# Side-chain replacements in an antibody Fv against TraB

The target is the bacterial conjugal transfer protein TraB: MSSPAAKDRATGNEQTVSNESILKIAKEIAVKFIEVGRITPASFDRDFKNIHTTIEAAVGKEQQ

The starting Fv, with its heavy chain (HC) and light chain (LC) each numbered sequentially: VH: QVQLQQSGPRLVRPSQTLSLTCAISGDSIRNPLMIWSWIRQSPSRGLEWLGRTYYFGMWLNDYAVSVKSRITVNPDTSRNQFTLQLNSVTPEDTALYYCARTNIFRKYFGIWGQGTLVTVSS VL: QSALTQPASVSGSPGQSITISCTGTSSEMADDEGLSWYQQHPDKAPKVLLYEVSKRISGVSSRFSGSKSGNTASLTISGLQAEDQADYHCSSFVSISRSVFGGGTKLTVL

Predicted structure:
């Protein structure tokens, strides 16, 4: 996986949010969605990408 | 500035439901980077995390094991606030109740409400 | 649900250093990113001092420092001052599903 953008991002806070941190949070959210029945093996790739993209977008807006 | 303003009754009788509200200004309750928690404090137990709600395309909740059979945390998007309901209270639920916000990447309680002392007695 | 373990009280004289410990289970203390410390003066809400074990919130004096070894975190206050007299709490963001606080430590400045 190539994620150089996460190392260059700023959150509007004093510290940037790394791509590793984004993936860790995306994993935790995905686990919660699995627990409530909203992610299945068939939908996992799409749903995880959507979670990750949503977090990335929210981090980007913090920079503005 | 982000602020959390608490409201609700300060006296509740045993077996009734404790209900508190936390109004948010300066941020959205639907902010996907934020988690909204209730915490209480008593001399005997110190600070005690009770539960949280957060929004990531849907509303999700997590509750402390000690209260999960009695607690509900409800978001209200139209009023930009969230509530605590704690059912079947006893005098052991007497405490100073706080709401608080956590950024999921910073993982600390950064913004706190002013606190509401709730007494449970007959 | 158990609390993280902190000493009930510590004391020190102005100018000295003190350390407050915070111990939990391996699962509670697994993620350094979730470990934070709070100062609470009487009749006030807690205020975060440190996060991610040792990072200071903007405006917090460098007299406050943190470390962690195994399942025990430590808050050290150097150059103790009268206004440092307060309650101190540790907390772990164990996961998005759970946070836990320590039992709290009353610091007395003699």
């Amino acid at each position: 996986m190539s994620s150089p953008a996460a190392k260059d991002r700023a959150t509007g806070n004093e510290q940037t949010v790394s791509n590793e941190s984004i993936l860790k949070i995306a994993k935790e959210i995905a686990v919660k969605f699995i627990e409530v029945g909203r992610i299945t093996p068939a939908s996992f790739d799409r749903d995880f990408k959507n979670i990750h993209t949503t977090i990335e977008a929210a981090v980007g807006k913090e920079q503005q | 500035q982000v602020q959390l303003q608490q409201s609700g009754p300060r006296l509740v009788r045993p077996s009734q439901t404790l209900s508190l509200t936390c109004a948010i200004s300066g941020d959205s309750i639907r902010n996907p980077l934020m988690i909204w928690s209730w915490i209480r404090q008593s001399p005997s137990r110190g600070l005690e995390w009770l539960g949280r709600t957060y929004y990531f395309g849907m509303w999700l909740n997590d509750y402390a094991v000690s209260v999960k059979s009695r607690i509900t945390v409800n978001p209200d998007t139209s009023r930009n606030q969230f509530t605590l309901q704690l059912n079947s209270v006893t005098p052991e639920d007497t405490a100073l109740y706080y709401c608080a916000r956590t950024n999921i990447f910073r993982k600390y309680f950064g913004i706190w409400g002013q606190g509401t002392l709730v007494t449970v007695s007959s | 649900q158990s609390a993280l373990t902190q000493p009930a009280s510590v004391s020190g004289s102005p100018g000295q250093s003190i350390t407050i410990s915070c111990t939990g289970t391996s699962s509670e203390m697994a993620d350094d990113e979730g470990l934070s410390w709070y100062q609470q003066h009487p009749d006030k809400a807690p205020k975060v001092l440190l996060y991610e074990v040792s990072k200071r919130i903007s405006g917090v004096s460098s007299r406050f420092s943190g470390s962690k070894s195994g399942n025990t975190a430590s808050l050290t206050i150097s150059g103790l001052q009268a206004e440092d007299q307060a309650d101190y709490h540790c907390s772990s963001f164990v996961s998005i599903s759970r946070s836990v606080f320590g039992g709290g430590t009353k610091l007395t400045v003699l």

All structures and binding outcomes described here are computed predictions, not measurements.

## Candidate 1: HC Arg106 and LC Ser95

With tyrosine in place of HC Arg106 and lysine in place of LC Ser95, the modelled complex seems about as tightly bound as the starting one. In CDR-H3, tyrosine keeps arginine's hydrogen bond to the backbone of target Gln15 but stops packing against that residue. In CDR-L3, lysine only grazes target Glu28, as serine does. The binder shifts, and HC Leu33 loses its packing against target Glu62. The starting design remains the current lead.

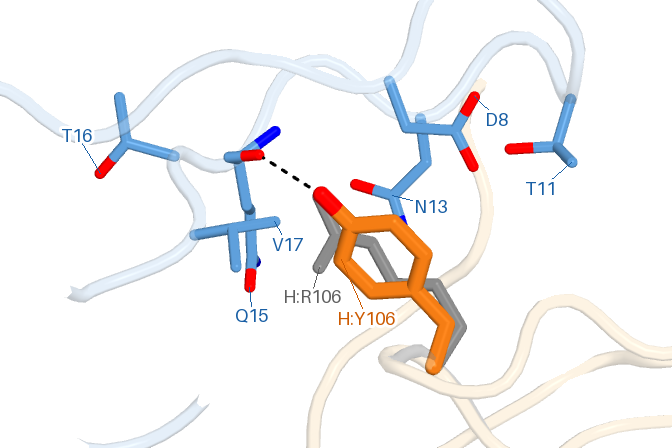
Tyrosine (orange) in place of HC Arg106 (gray), with target residues including Asn13, Gln15 and Val17 in blue. Dashes in these pictures mark polar contacts in a single prediction; some don't hold up in repeat predictions, and the text doesn't count them.

## Candidate 2: HC Phe105 and Arg106

As long as it carries tyrosine in place of both HC Phe105 and HC Arg106, the binder is expected to underperform the current lead. Phe105, in CDR-H3, nestles into a largely hydrophobic target patch of Val17, Ser21, Ile22, Ile25, Ile55 and Val59. Tyrosine there retains only Val17 and Ile25, while HC Tyr106 leaves target Gln15 and merely brushes Pro4 as the binder moves. The patch may disfavor a hydroxyl group, although this pair cannot separate the two effects. Neither replacement is kept.

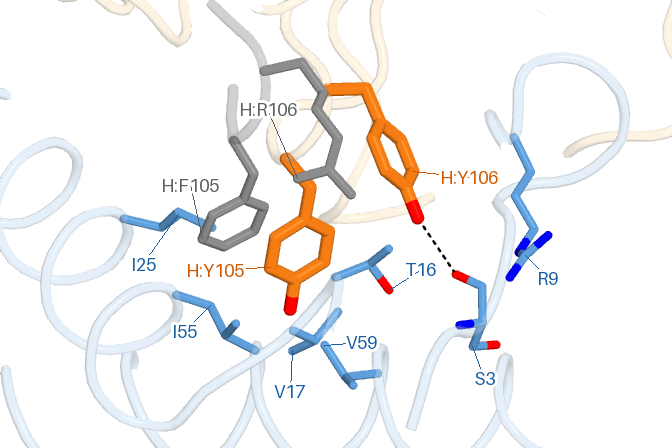
Tyrosines in place of HC Phe105 and Arg106, with target Val17, Ile25, Ile55 and Val59.

## Candidate 3: HC Met58 and Phe105

According to the prediction, the variant with tryptophan in place of HC Met58 and glutamine in place of HC Phe105 binds worse than the current lead. In CDR-H2, tryptophan preserves methionine's contacts with target Phe33 and Arg38 but loses Val36. Glutamine reaches only target Ile25 of the patch that phenylalanine covers. HC Arg106 also loses its hydrogen bond to target Gln15, and LC Ile96 its packing against target Glu28. Reduced nonpolar contact is a plausible cause, and both replacements are dropped.

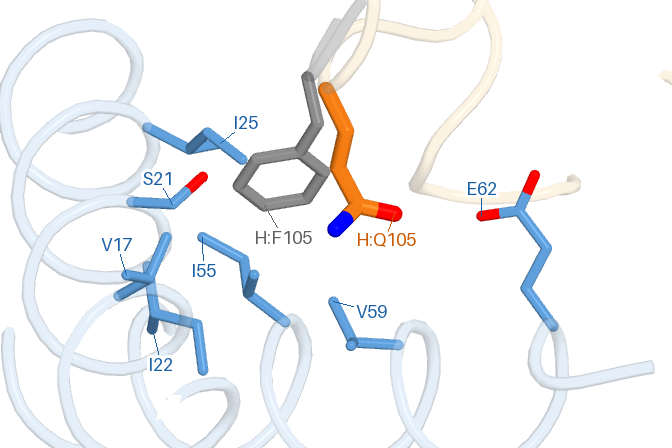
Glutamine in place of HC Phe105, with target Val17, Ile22, Ile25, Ile55 and Val59.

## Candidate 4: HC Leu60

Isoleucine in place of HC Leu60 is predicted to be binding-neutral. This CDR-H2 leucine lies against Lys32, Phe33 and Val36 on a target helix. Isoleucine holds on to Lys32 and Phe33, and LC Ser97 gains a hydrogen bond to target Lys32. A nonpolar side chain of the same size apparently serves about as well despite its different branching. The current lead keeps leucine.

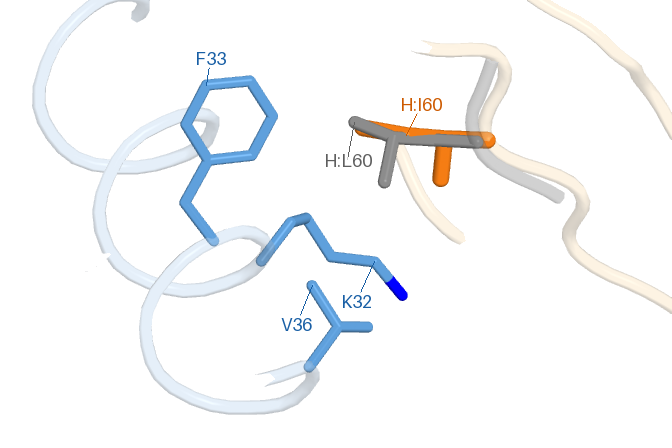
Isoleucine in place of HC Leu60, with target Lys32, Phe33 and Val36.

## Candidate 5: HC Lys107

With leucine in place of HC Lys107, the modelled complex seems more loosely bound. The CDR-H3 lysine only skims target Ile25, and leucine makes no consistent contact at all. Next door, HC Arg106 loses its hydrogen bond to the backbone of target Gln15. These small changes do not readily explain the result, which might reflect an effect on the loop's shape or charge. Lysine stays.

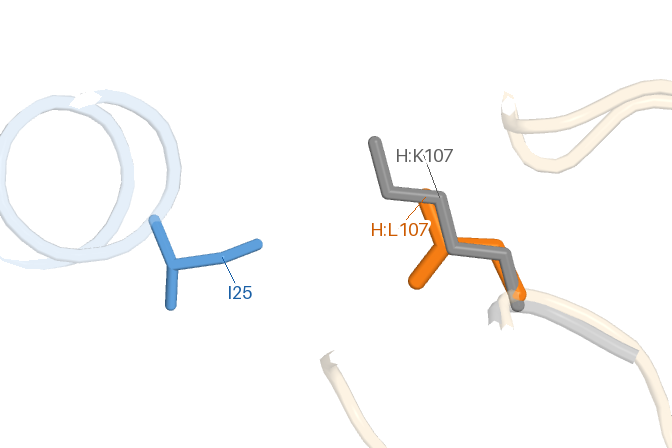
Leucine in place of HC Lys107, with target Ile25.

## Candidate 6: LC Tyr51

As long as it has leucine in place of LC Tyr51, the binder is expected to track the current lead closely. This framework tyrosine forms a hydrogen bond with target Gln15, which a leucine side chain cannot do. The binder repositions, and the bond from HC Arg106 to the same target residue's backbone disappears too. These bonds to a target loop therefore seem to contribute little. The replacement is not carried forward.

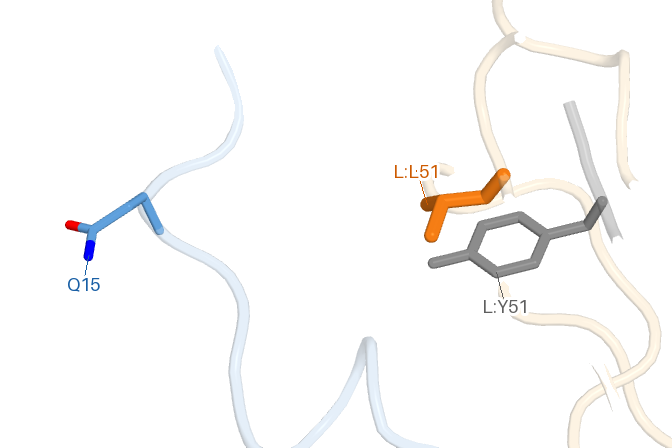
Leucine in place of LC Tyr51, with target Gln15.

## Candidate 7: HC Tyr54 and LC Glu52

According to the prediction, the variant with threonine in place of HC Tyr54 and arginine in place of LC Glu52 binds much like the current lead. In CDR-H2, threonine gives up tyrosine's faint contact with target Lys32. In CDR-L2, arginine trades a glancing contact with target Gln15 for one with Glu14. Elsewhere, LC Ile96 gains packing against target Ile29, and HC Arg106 loses its bond to target Gln15. Both original residues are only lightly engaged, which may explain the tolerance. The lead is unchanged.

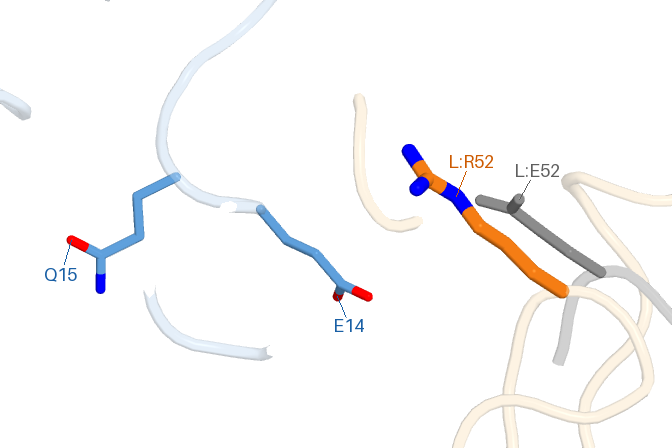
Arginine in place of LC Glu52, with target Glu14 and Gln15.

## Candidate 8: HC Pro32

Isoleucine in place of HC Pro32 is a predicted gain for binding. Proline, in CDR-H1, hardly reaches target Ala58, whereas isoleucine rests against both Thr54 and Ala58. These small residues lie one helical turn apart and probably leave room for a hydrophobic side chain that projects farther than proline's compact ring. This candidate becomes the current lead, and HC Ile32 is carried forward.

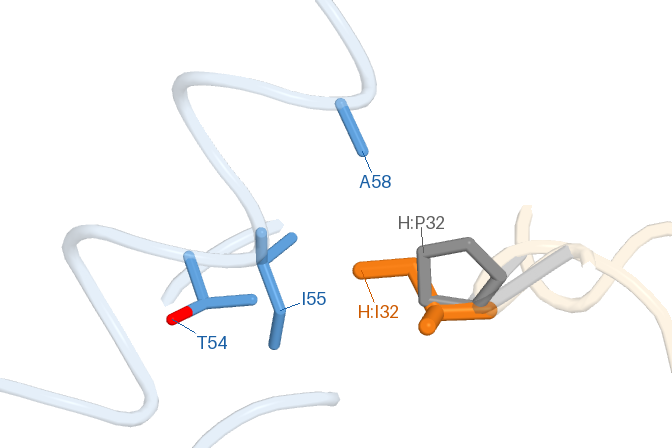
Isoleucine in place of HC Pro32, with target Thr54, Ile55 and Ala58.

## Candidate 9: LC Lys55

With asparagine in place of LC Lys55, the modelled complex seems about as tightly bound as before. The CDR-L2 lysine donates a hydrogen bond to target Gln15, while the shorter asparagine finds no lasting partner. HC Leu33 also loses contact with target Val59. Hydrogen bonds exposed to water often add little net stability, and that may be true here. The current lead retains lysine.

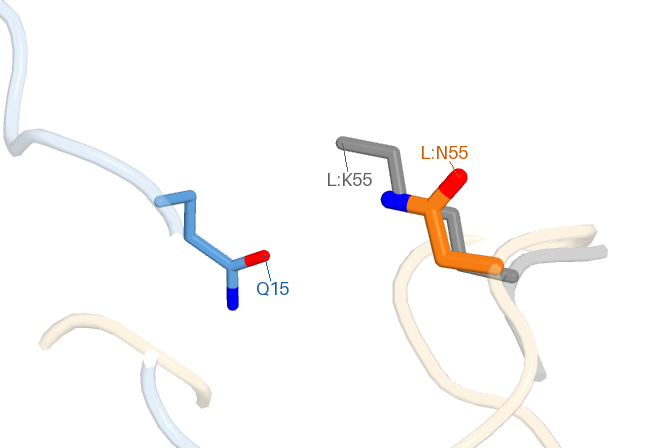
Asparagine in place of LC Lys55, with target Gln15.

## Candidate 10: HC Leu60

As long as aspartate stands in place of HC Leu60, the binder is expected to fall short of the current lead. Leucine's packing against target Lys32 and Phe33 gives way to a salt bridge with Lys32. HC Tyr54 gains a hydrogen bond to that same lysine, and HC Lys107 a salt bridge to target Glu28.

However, LC Asp31 now sits near the like charge of target Glu28, HC Ile32 loses target Ala58, and HC Phe56 loses target Ile51 and Thr54. The new polar pairings apparently cannot make up for the lost packing and the repulsion. Aspartate is set aside.

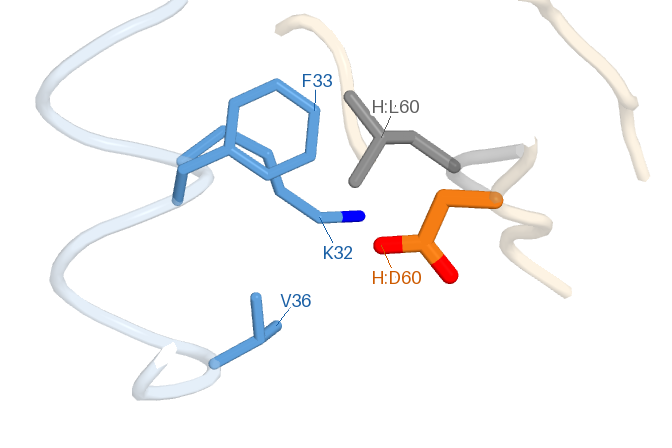
Aspartate in place of HC Leu60, with target Lys32, Phe33 and Val36.

## Candidate 11: HC Arg106 and LC Ile57

According to the prediction, the variant with asparagine in place of HC Arg106 and histidine in place of LC Ile57 binds about as well as the current lead. Arginine's hydrogen bond to the backbone of target Gln15 goes, as does the CDR-L2 isoleucine's slight touch on target Asn13. Neither new residue engages the target consistently, again suggesting that this stretch of target loop offers little. Neither is adopted.

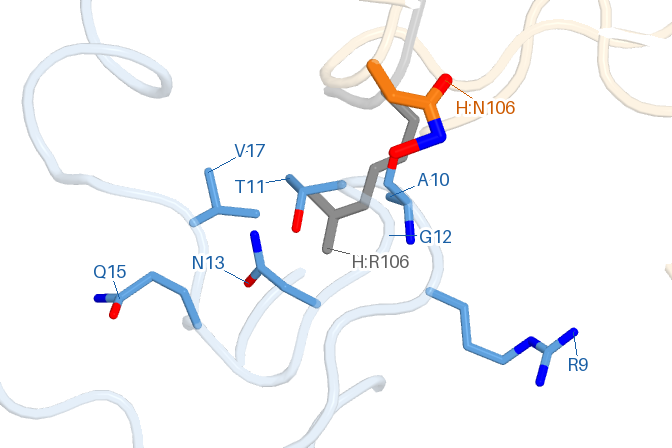
Asparagine in place of HC Arg106, with target Thr11, Asn13, Gln15 and Val17.

## Candidate 12: HC Asn103

Histidine in place of HC Asn103 is a computed gain for binding. The CDR-H3 asparagine has no stable contact with the target, but histidine both hydrogen-bonds to target Glu62 and packs against it. Its larger ring plausibly brings a hydrogen-bond donor within reach of the carboxylate. Meanwhile, HC Arg106 gains packing against target Gln15, and HC Ile104 loses target Ile25. HC His103 joins Ile32 in the new current lead.

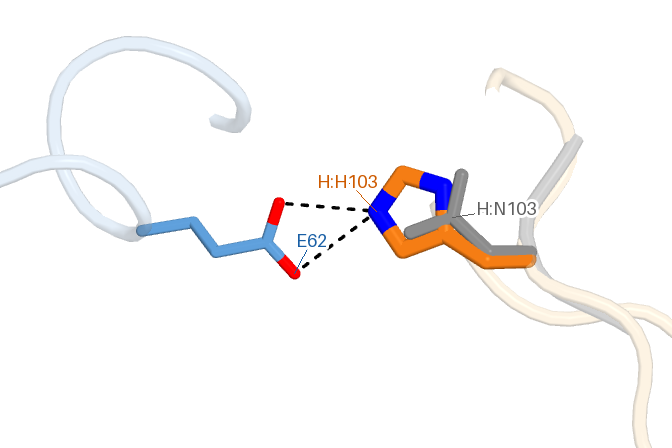
Histidine in place of HC Asn103, with target Glu62.

## Candidate 13: HC Phe105

With histidine in place of HC Phe105, the predicted complex seems more loosely bound. Histidine keeps target Val17 and Ile25 but loses Ser21, Ile22, Ile55 and Val59, while HC Ile104 regains target Ile25. A smaller, more polar ring seems a poor match for this hydrophobic patch, even though it suits the acidic partner of HC position 103. Phenylalanine stays.

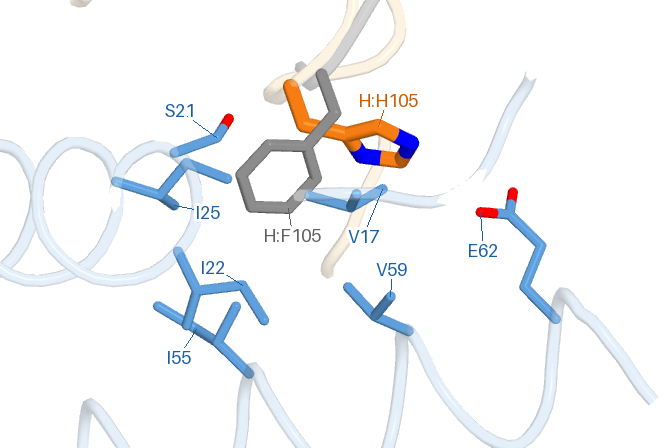
Histidine in place of HC Phe105, with target Val17, Ser21, Ile22, Ile25, Ile55 and Val59.

## Candidate 14: HC Phe105

As long as it includes tyrosine in place of HC Phe105, this time alone, the binder is expected to underperform the current lead. Tyrosine contacts target Val17, Ile25 and Val59 and adds a hydrogen bond to Glu62, but loses Ser21, Ile22 and Ile55. Added packing of HC Ile104 against target Ile25 and LC Ile96 against target Lys32 does not rescue it. Accommodating the hydroxyl probably keeps the ring from seating fully. The lead is unchanged.

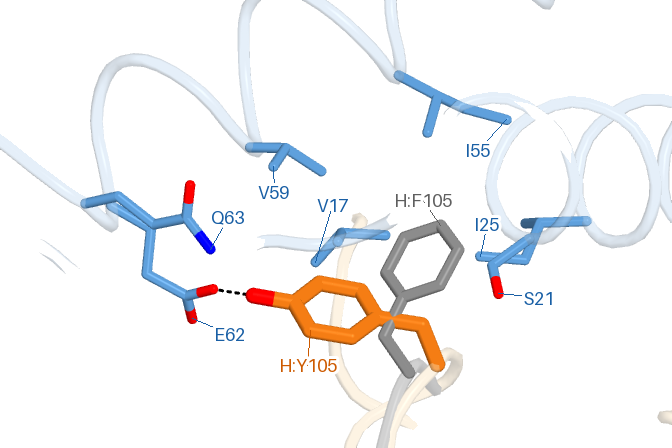
Tyrosine in place of HC Phe105, with target Val17, Ile25, Ile55, Val59 and Glu62.

## Candidate 15: HC Ile32

Leucine in place of HC Ile32 is binding-neutral in the prediction. Leucine maintains the contact with target Ala58 and gives up the one with Thr54. Taken together with proline's result, this suggests that what matters is an aliphatic side chain reaching target Ala58, more than its exact shape. Isoleucine remains in the current lead.

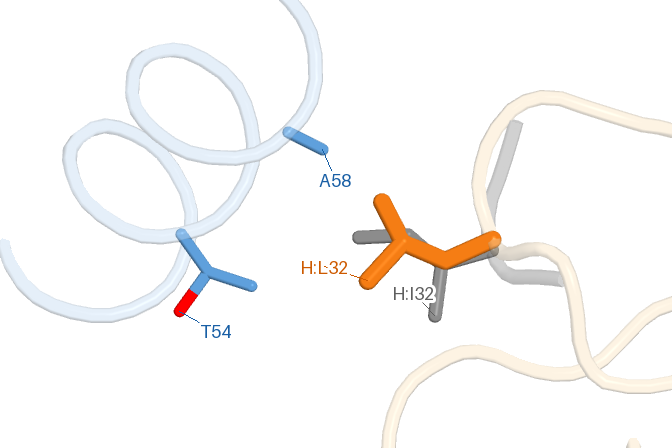
Leucine in place of HC Ile32, with target Thr54 and Ala58.

## Candidate 16: HC Arg106

With lysine in place of HC Arg106, the modelled complex seems about as tightly bound as the current lead's. Arginine leans against target Gln15, whereas lysine preserves the positive charge but settles on no target residue. That packing appears dispensable. The replacement is not taken up.

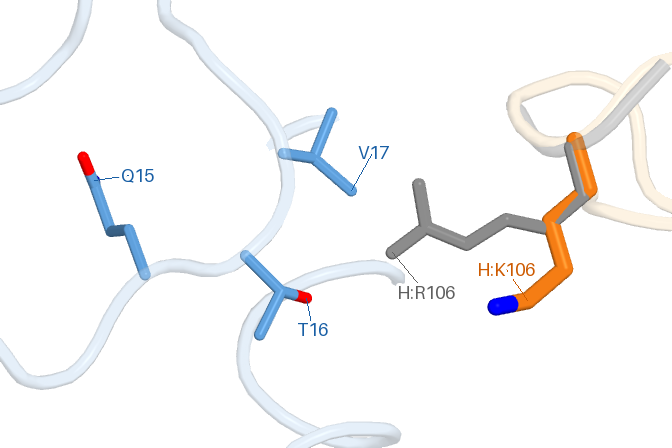
Lysine in place of HC Arg106, with target Gln15, Thr16 and Val17.

## Candidate 17: HC Arg106

As long as threonine sits in place of HC Arg106, the binder is expected to stay level with the current lead. The contact with target Gln15 is lost again, and the binder adjusts its position. Because threonine is short and uncharged, neither arginine's length nor its charge seems necessary here. The current lead still carries arginine.

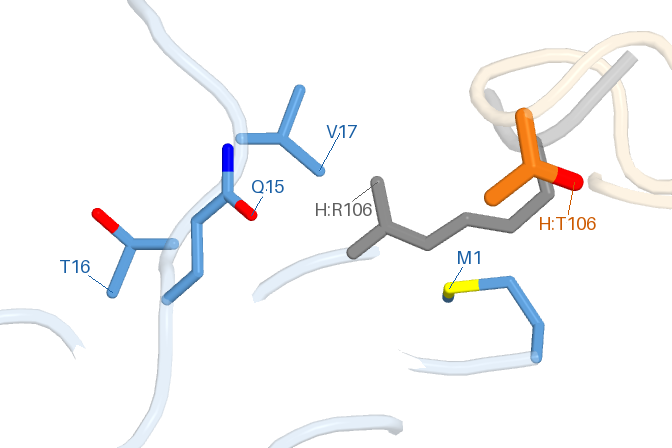
Threonine in place of HC Arg106, with target Met1, Gln15, Thr16 and Val17.

## Candidate 18: HC Tyr54 and Leu60

According to the prediction, the variant with tryptophan in place of HC Tyr54 and phenylalanine in place of HC Leu60 binds better than the current lead. Where tyrosine only grazes target Lys32, tryptophan lies against both Ile29 and Lys32. Phenylalanine preserves leucine's contacts with target Lys32 and Phe33. The binder shifts, and LC Ser97 gains a hydrogen bond to target Lys32.

The larger aromatic side chains may cover this helix face more fully, including the hydrocarbon stem of the lysine. Neither replacement is tested alone, so the credit belongs to the pair, and both are kept.

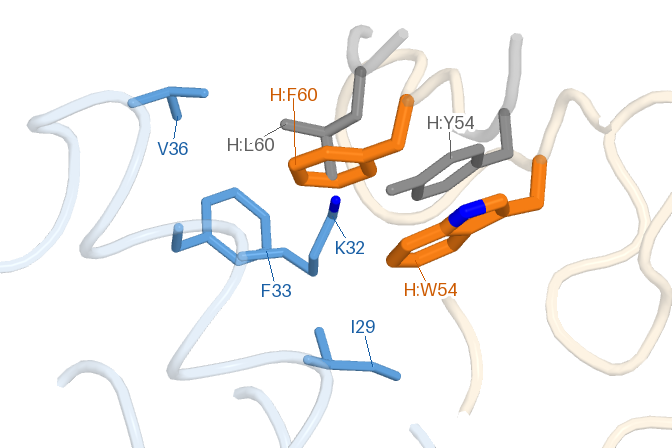
Tryptophan in place of HC Tyr54 and phenylalanine in place of HC Leu60, with target Ile29, Lys32, Phe33 and Val36.

## The resulting design

Candidate 18 is the best overall and is predicted to bind far better than the starting Fv. It carries HC Ile32, Trp54, Phe60 and His103, with the LC unchanged.

Its sequence is: VH: QVQLQQSGPRLVRPSQTLSLTCAISGDSIRNILMIWSWIRQSPSRGLEWLGRTWYFGMWFNDYAVSVKSRITVNPDTSRNQFTLQLNSVTPEDTALYYCARTHIFRKYFGIWGQGTLVTVSS VL: QSALTQPASVSGSPGQSITISCTGTSSEMADDEGLSWYQQHPDKAPKVLLYEVSKRISGVSSRFSGSKSGNTASLTISGLQAEDQADYHCSSFVSISRSVFGGGTKLTVL

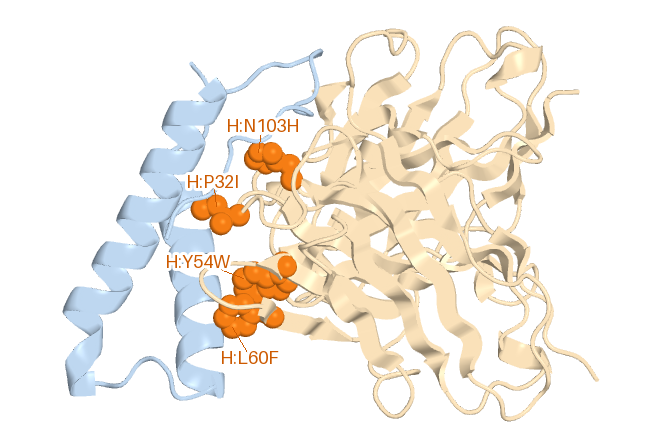
The whole final complex, with the target in pale blue, the binder in pale orange and the side chains that differ from the start as orange spheres.

## What TraB wants from a binder

The predictions favor broad hydrophobic coverage of the target's helices, mostly by the HC. The clearest preference is for phenylalanine at HC 105, against the target patch around Ile22, Ile25, Ile55 and Val59. In CDR-H1, they favor isoleucine or leucine at HC 32 against target Ala58, alongside HC Leu33. In CDR-H2, they favor HC Trp54 and Phe60 together over target Ile29, Lys32 and Phe33. HC Phe56 and Met58 extend that surface, although neither is varied on its own.

Among polar contacts, the predictions favor histidine at HC 103, facing target Glu62. The final model also pairs HC Asp62 and LC Ser97 with target Lys32, LC Asp31 with target Lys24, LC Glu33 with target Ser21, and the LC Ile96 backbone with target Glu28, though their individual worth is untested. Contacts with target Gln15 from HC 106, LC 51 and LC 55 appear optional.

The predictions argue against polar side chains at HC 105, even aromatic ones, against aspartate at HC 60, and against leucine in place of HC Lys107. On this target, they favor a new polar bond when the main hydrophobic packing survives alongside it.